# Side-chain changes in a nanobody against a bacterial acyltransferase

One glutamate, projecting from a helix of bacterial 1-acyl-sn-glycerol-3-phosphate acyltransferase, stood out in the site covered by a 118-residue nanobody (VHH): a whole binder loop was hydrogen-bonded around it. None of the nanobodies described here was made or assayed, and all structures and binding outcomes are computed.

Target sequence: MRRILFRFSQWLVRRCFRAQYRIEVLGQEHIPRKGRLLFAVNHVSAVDPFVVGCHVPRVLYFMAKKELFEHPLLAPLVRFYNCIPIDRAEFSLSSMRRIEKLLQQDEAVLLFPEGTRTKTGKLGPLKNGVAMIAARNNADIMPVYIDGLFRVRGSIFKRPHVCITFGEIVPIAPFLQNGNASKEVYGEITAEVEERLRRLD

Starting nanobody: EVQLVESGGGLVQPGGSLRLSCTASGMIDTPNRMGWYRQAPGNQRELAATIFRLGTKNYADSVKGRFTISRDKNTVYLQMNSLKPEDTAVYYCHLFLFGPGRNIPDYWGQGTQVTVSS

Numbering runs sequentially along each chain and follows no antibody scheme. The glutamate, target E188, accepted hydrogen bonds from the backbone of binder residues 53 to 56 in CDR2, while target E192 and E195 paired with binder R53. Nearby, target P171, P174 and F175 formed a nonpolar patch under binder F96, F98 and I104 of CDR3. Each variant was compared with the template, the best design so far, which was initially the starting nanobody. All changes were in the binder.

(1) R53K with R102P was predicted to bind worse. Lysine 53 kept the salt bridge to target E195 but not the one to E192. Proline 102 gave up the arginine's salt bridge to target D140 and its packing against P32 and I169, which probably loosened that edge of the interface.

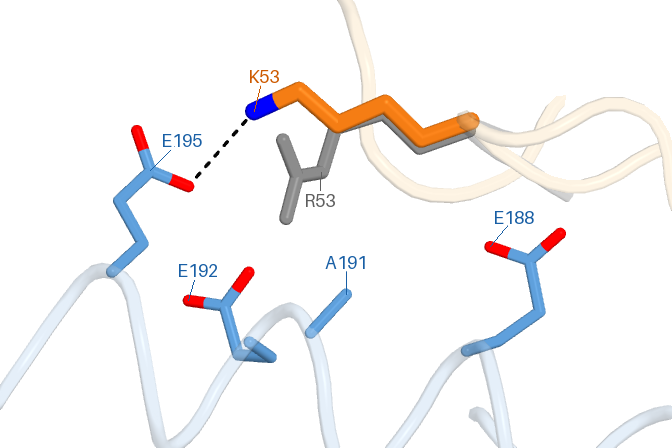
R53K beside target E188, E192 and E195, with the old side chain in gray, the new one in orange and target residues in blue. Each close-up shows one of several predicted models, with close polar atoms joined by dashes; the text counts only contacts that most of the models share.

(2) T56R with F96W was predicted to be strongly deleterious, and the variant could not be placed reliably on the target. In the template, T56 lay against target E184 and hydrogen-bonded to E188, while F96 rested on target P174. Either larger side chain may have been too bulky for its position.

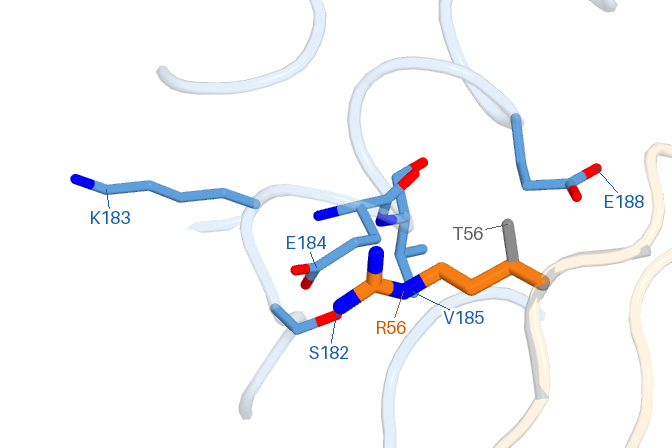
T56R, with the variant laid onto the template's pose, near target E184, V185 and E188.

(3) For T56R with N58Q, predicted affinity was far lower, again without a dependable binding geometry. Binder N58 had formed a hydrogen bond to target Q177. The recurrence of T56R suggested that a small hydroxyl side chain suited this position better than arginine, despite the acidic surroundings, although T56R was never tried alone.

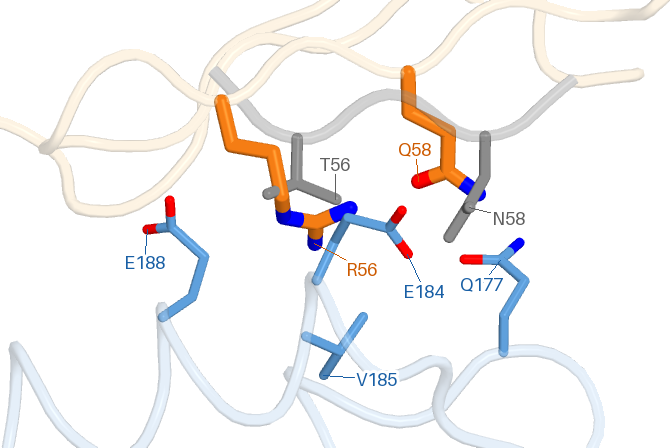
T56R and N58Q with target Q177, E184, V185 and E188.

(4) L54I with F98D was predicted to be severely damaging and left the docking uncertain. L54 had contacted target E188 and A191, and F98 had lain against target P171, F175 and E192. Aspartate at 98 would put a negative charge between nonpolar residues and a glutamate, a plausible source of the loss.

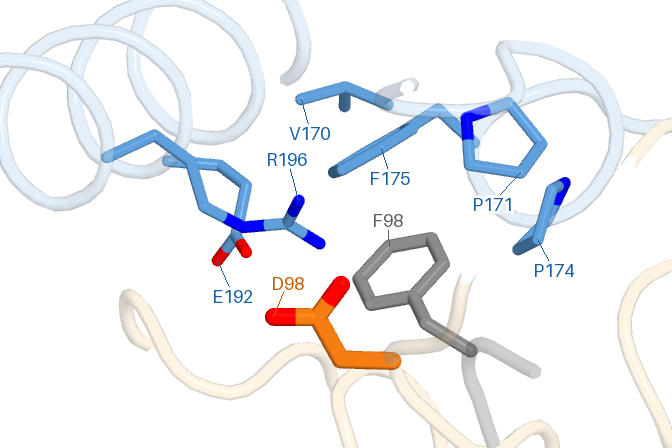
F98D, overlaid on the template's pose, among target P171, P174, F175 and E192.

(5) R102V with I104V lowered predicted affinity. Valine 104 preserved the packing against target P171 and P174. Valine 102 only grazed P171 and lost the contacts with target P32, I169 and D140, so removal of the long, charged arginine was the likelier cause.

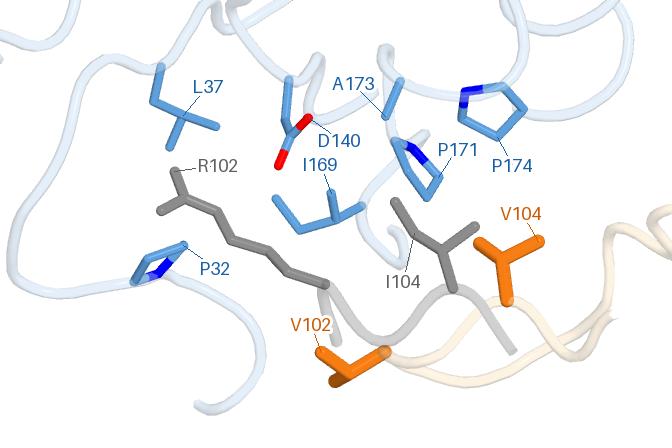
R102V and I104V with target P32, D140, I169, P171 and P174.

(6) L54R with F96L was predicted to be beneficial, and this variant became the template. Arginine 54 retained the leucine's contacts with target E188 and A191 and added salt bridges to E192 and E195, while leucine 96 still rested on target P174. Binder R53 lost its backbone hydrogen bond to E188 and came close to the like-charged target R199. The new charge pairs probably outweighed these costs, though the two changes were not separated.

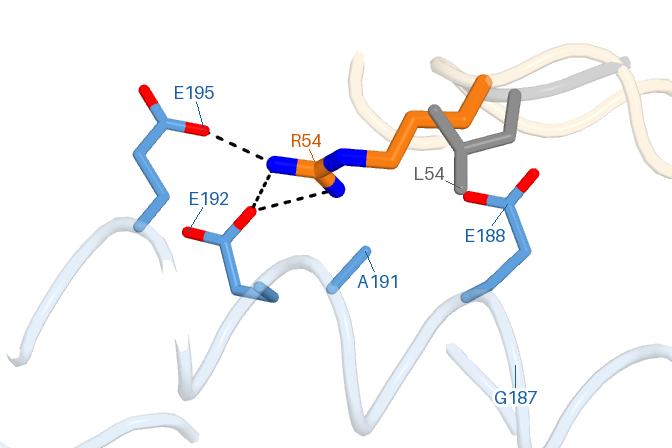
L54R with target E188, A191, E192 and E195.

(7) T50E with L96P was predicted to bind much worse, and no reliable complex emerged. T50 had only brushed target Q177, whereas L96 had packed against target P174. Proline may have distorted the base of CDR3, or the added glutamate may have been unwelcome at a largely acidic site.

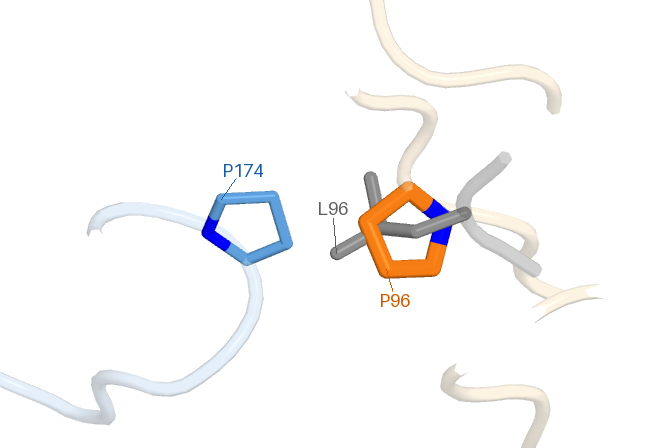
L96P beside target P174.

(8) F98G with G101D gave a far lower predicted affinity. Glycine reduced the phenylalanine's packing against target P171, P174, F175 and E192 to marginal contact with the prolines, and aspartate 101 found no stable partner. Binder P31 moved onto the patch, but binder N32 and R102 lost their packing. Position 98 appeared to need a side chain to fill the space.

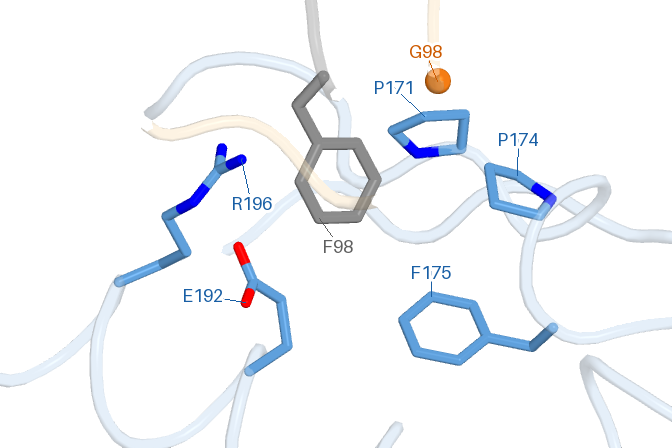
F98G with target P171, P174, F175 and E192.

(9) F98W with I104N was predicted to be deleterious. Tryptophan 98 lost contact with target P174, and asparagine 104 with target P171. The backbone hydrogen bonds from binder G55 and T56 to target E188 also disappeared, although R53 and R54 gained interactions with it. Poorer coverage of the prolines and a reseated CDR2 could both have contributed.

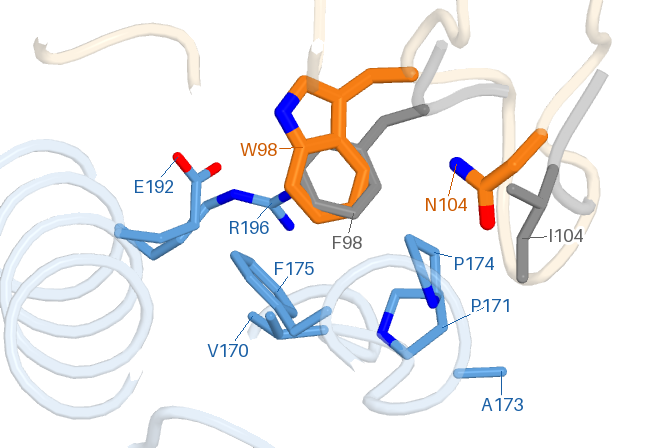
F98W and I104N with target P171, P174, F175 and E192.

(10) G55T with G101R was predicted to be highly damaging, with no trustworthy placement of the nanobody. The G55 backbone had bonded to target E188, and G101 had lightly touched target E168, I169 and P171. Glycine permits turns that other residues strain to adopt, so either loop may have lost its shape.

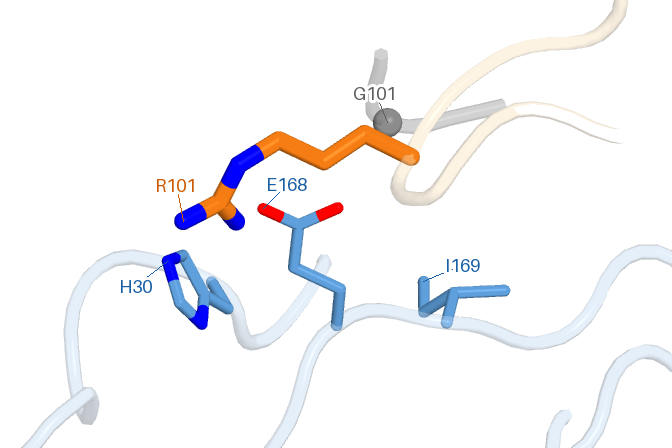
G101R, superposed on the template's pose, near target H30, E168 and I169.

(11) With F98K and R102L, predicted affinity fell steeply and the binding mode was unresolved. The changes put a charge where phenylalanine had covered the nonpolar patch and removed the partner of target D140. Both were consistent with earlier losses at these positions.

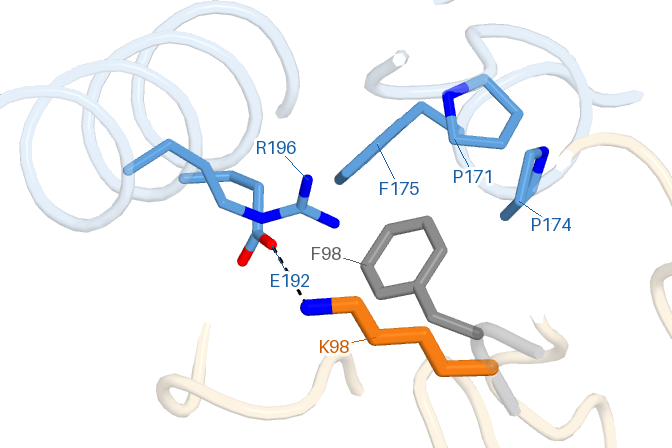
F98K with target P171, P174, F175 and E192.

(12) F98L with P100G was predicted to bind better, and both changes were carried into the template. Leucine 98 kept the packing against target P171, P174 and E192, though not F175, so an aromatic ring was evidently dispensable. Glycine 100 made little contact itself, but the backbone of neighboring G101 gained a hydrogen bond to target E168. Replacing the rigid proline may have let the loop reach it.

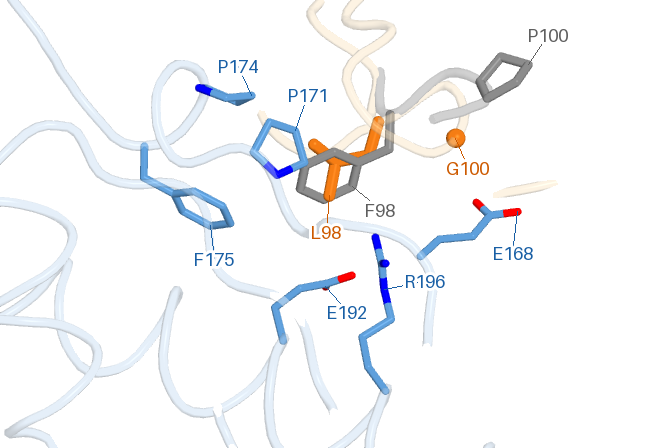
F98L and P100G with target E168, P171, P174, F175 and E192.

(13) R33W with R53K was predicted to be strongly deleterious. R33, in CDR1, had hydrogen-bonded to the backbone of target P174 and L176, whereas tryptophan merely leaned on P174. Lysine 53 again lost the salt bridge to target E192, and binder L98 exchanged its contact with E192 for one with F175.

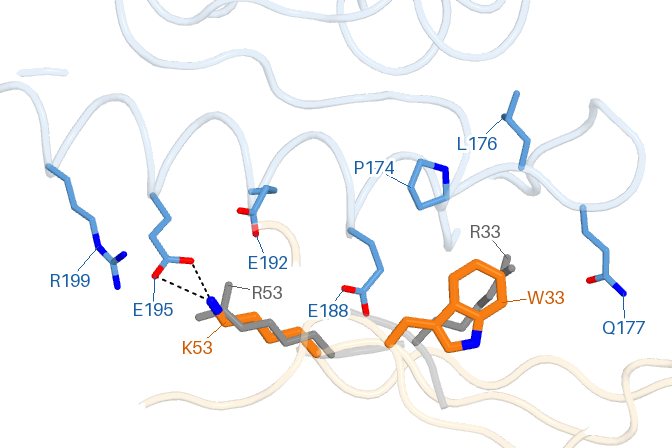
R53K and R33W with target P174, L176, E192, E195 and R199.

(14) R53K with P105A was predicted to be roughly neutral, and the template was retained. Lysine kept only the salt bridge to target E195, and neither residue at 105 engaged the target steadily. Since R53K appeared tolerated here, the large loss in variant 13 most likely came from R33W.

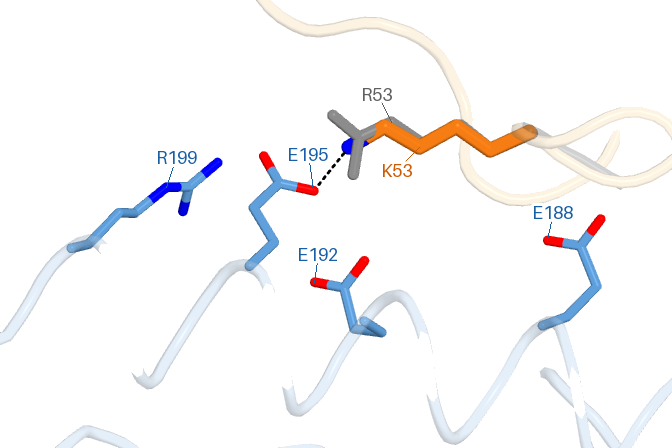
R53K with target E188, E192, E195 and R199.

(15) R54Q with L98I was predicted to bind far worse. Glutamine 54 held on to target E188 and A191 but lost the salt bridges to E192 and E195. Isoleucine 98 stayed on the nonpolar patch, and its backbone and that of G99 gained hydrogen bonds to target R196. These apparently did not offset the missing charge pairs and the loss of binder R33's bond to target L176.

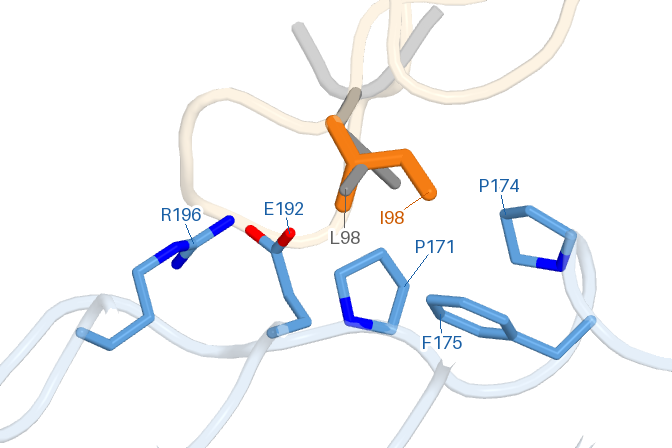
L98I with target P171, P174, F175 and R196.

(16) R33K with G101P sharply lowered predicted affinity, and the nanobody shifted on the target. Lysine 33 bonded to the backbone of target P174 but no longer to L176, perhaps because one amino group could not span both as arginine had. Proline 101, which has no backbone NH, lost the hydrogen bond to target E168.

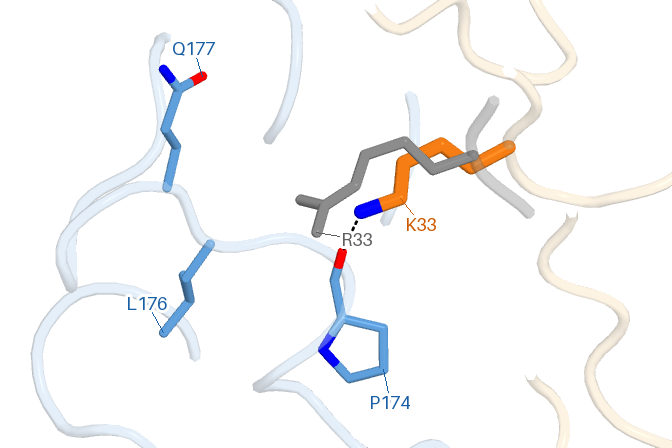
R33K with target P174, L176 and Q177.

(17) N32K with G101R was predicted to be severely damaging and yielded no credible docking. N32 had packed against target F175, and G101 had bonded to target E168. This was the second large loss involving G101R, but no contacts were available to show which change was responsible.

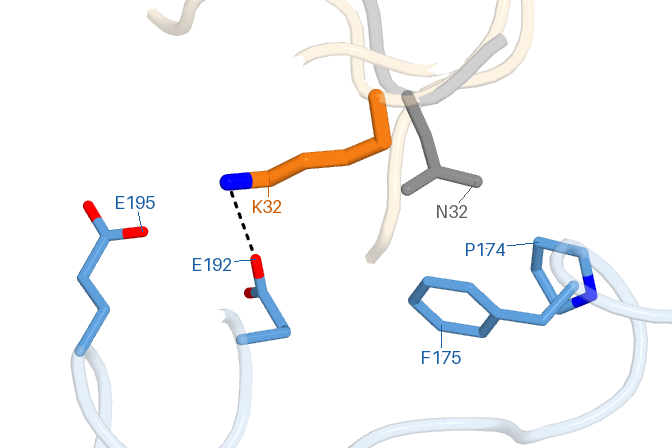
N32K with target P174, F175, E192 and E195.

(18) For R33N with R54L, predicted affinity was much lower. The shorter asparagine scarcely reached target P174 and made neither of the arginine's hydrogen bonds. Restoring leucine at 54 removed the salt bridges to target E192 and E195, so CDR1 and CDR2 lost polar contacts together.

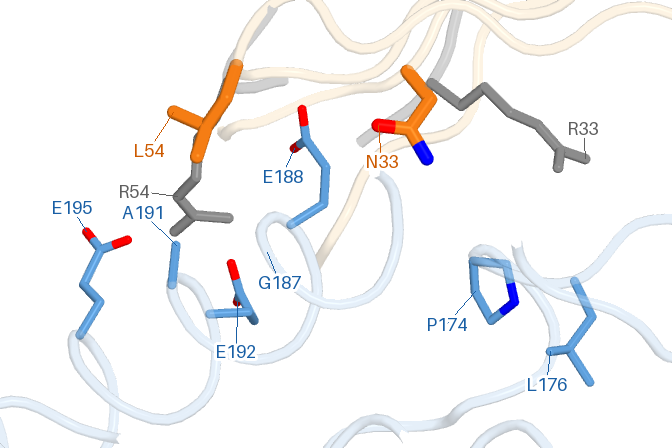
R54L and R33N with target P174, L176, E188, E192 and E195.

The best design overall was variant 12, which carried L54R, F96L, F98L and P100G. It was predicted to bind better than the starting nanobody, and its interface was modelled with confidence.

Final nanobody: EVQLVESGGGLVQPGGSLRLSCTASGMIDTPNRMGWYRQAPGNQRELAATIFRRGTKNYADSVKGRFTISRDKNTVYLQMNSLKPEDTAVYYCHLLLLGGGRNIPDYWGQGTQVTVSS

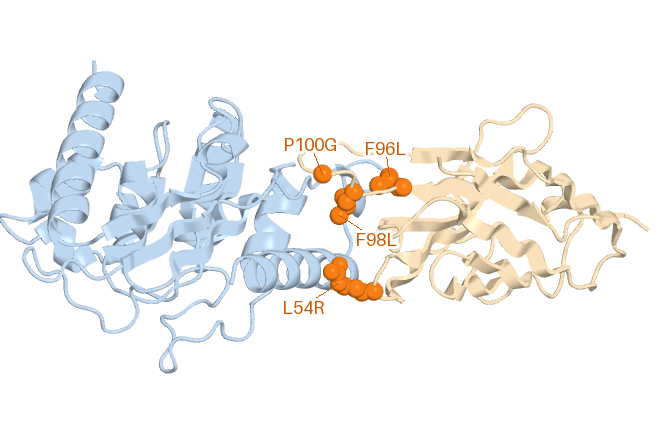
The final complex, with the target in pale blue, the binder in pale orange and side chains that differ from the start as orange spheres.

Because changes came in pairs, the preferences of single positions remained inferences. Along the target's acidic helix, the predictions favored arginine at binder position 54, paired with E192 and E195, and a positive residue at 53, where lysine appeared tolerated. They also favored keeping the small G55 and T56, whose backbones held target E188. Positive charge was no general remedy, since variants adding it at 32, 56, 98 or 101 all fared far worse.

Over target P171 and P174, the predictions favored medium-sized nonpolar side chains: leucine at binder positions 96 and 98 and isoleucine at 104. Binder F52, which lay against target F175, V185 and E188, was never varied. Around this core, they favored R33 for the target backbone at P174 and L176, R102 for target D140, and glycines at 100 and 101 near target E168. They disfavored variants that replaced the arginines at 33, 54 or 102, put a charged residue or glycine at 98, or introduced proline at a contacting position in CDR3.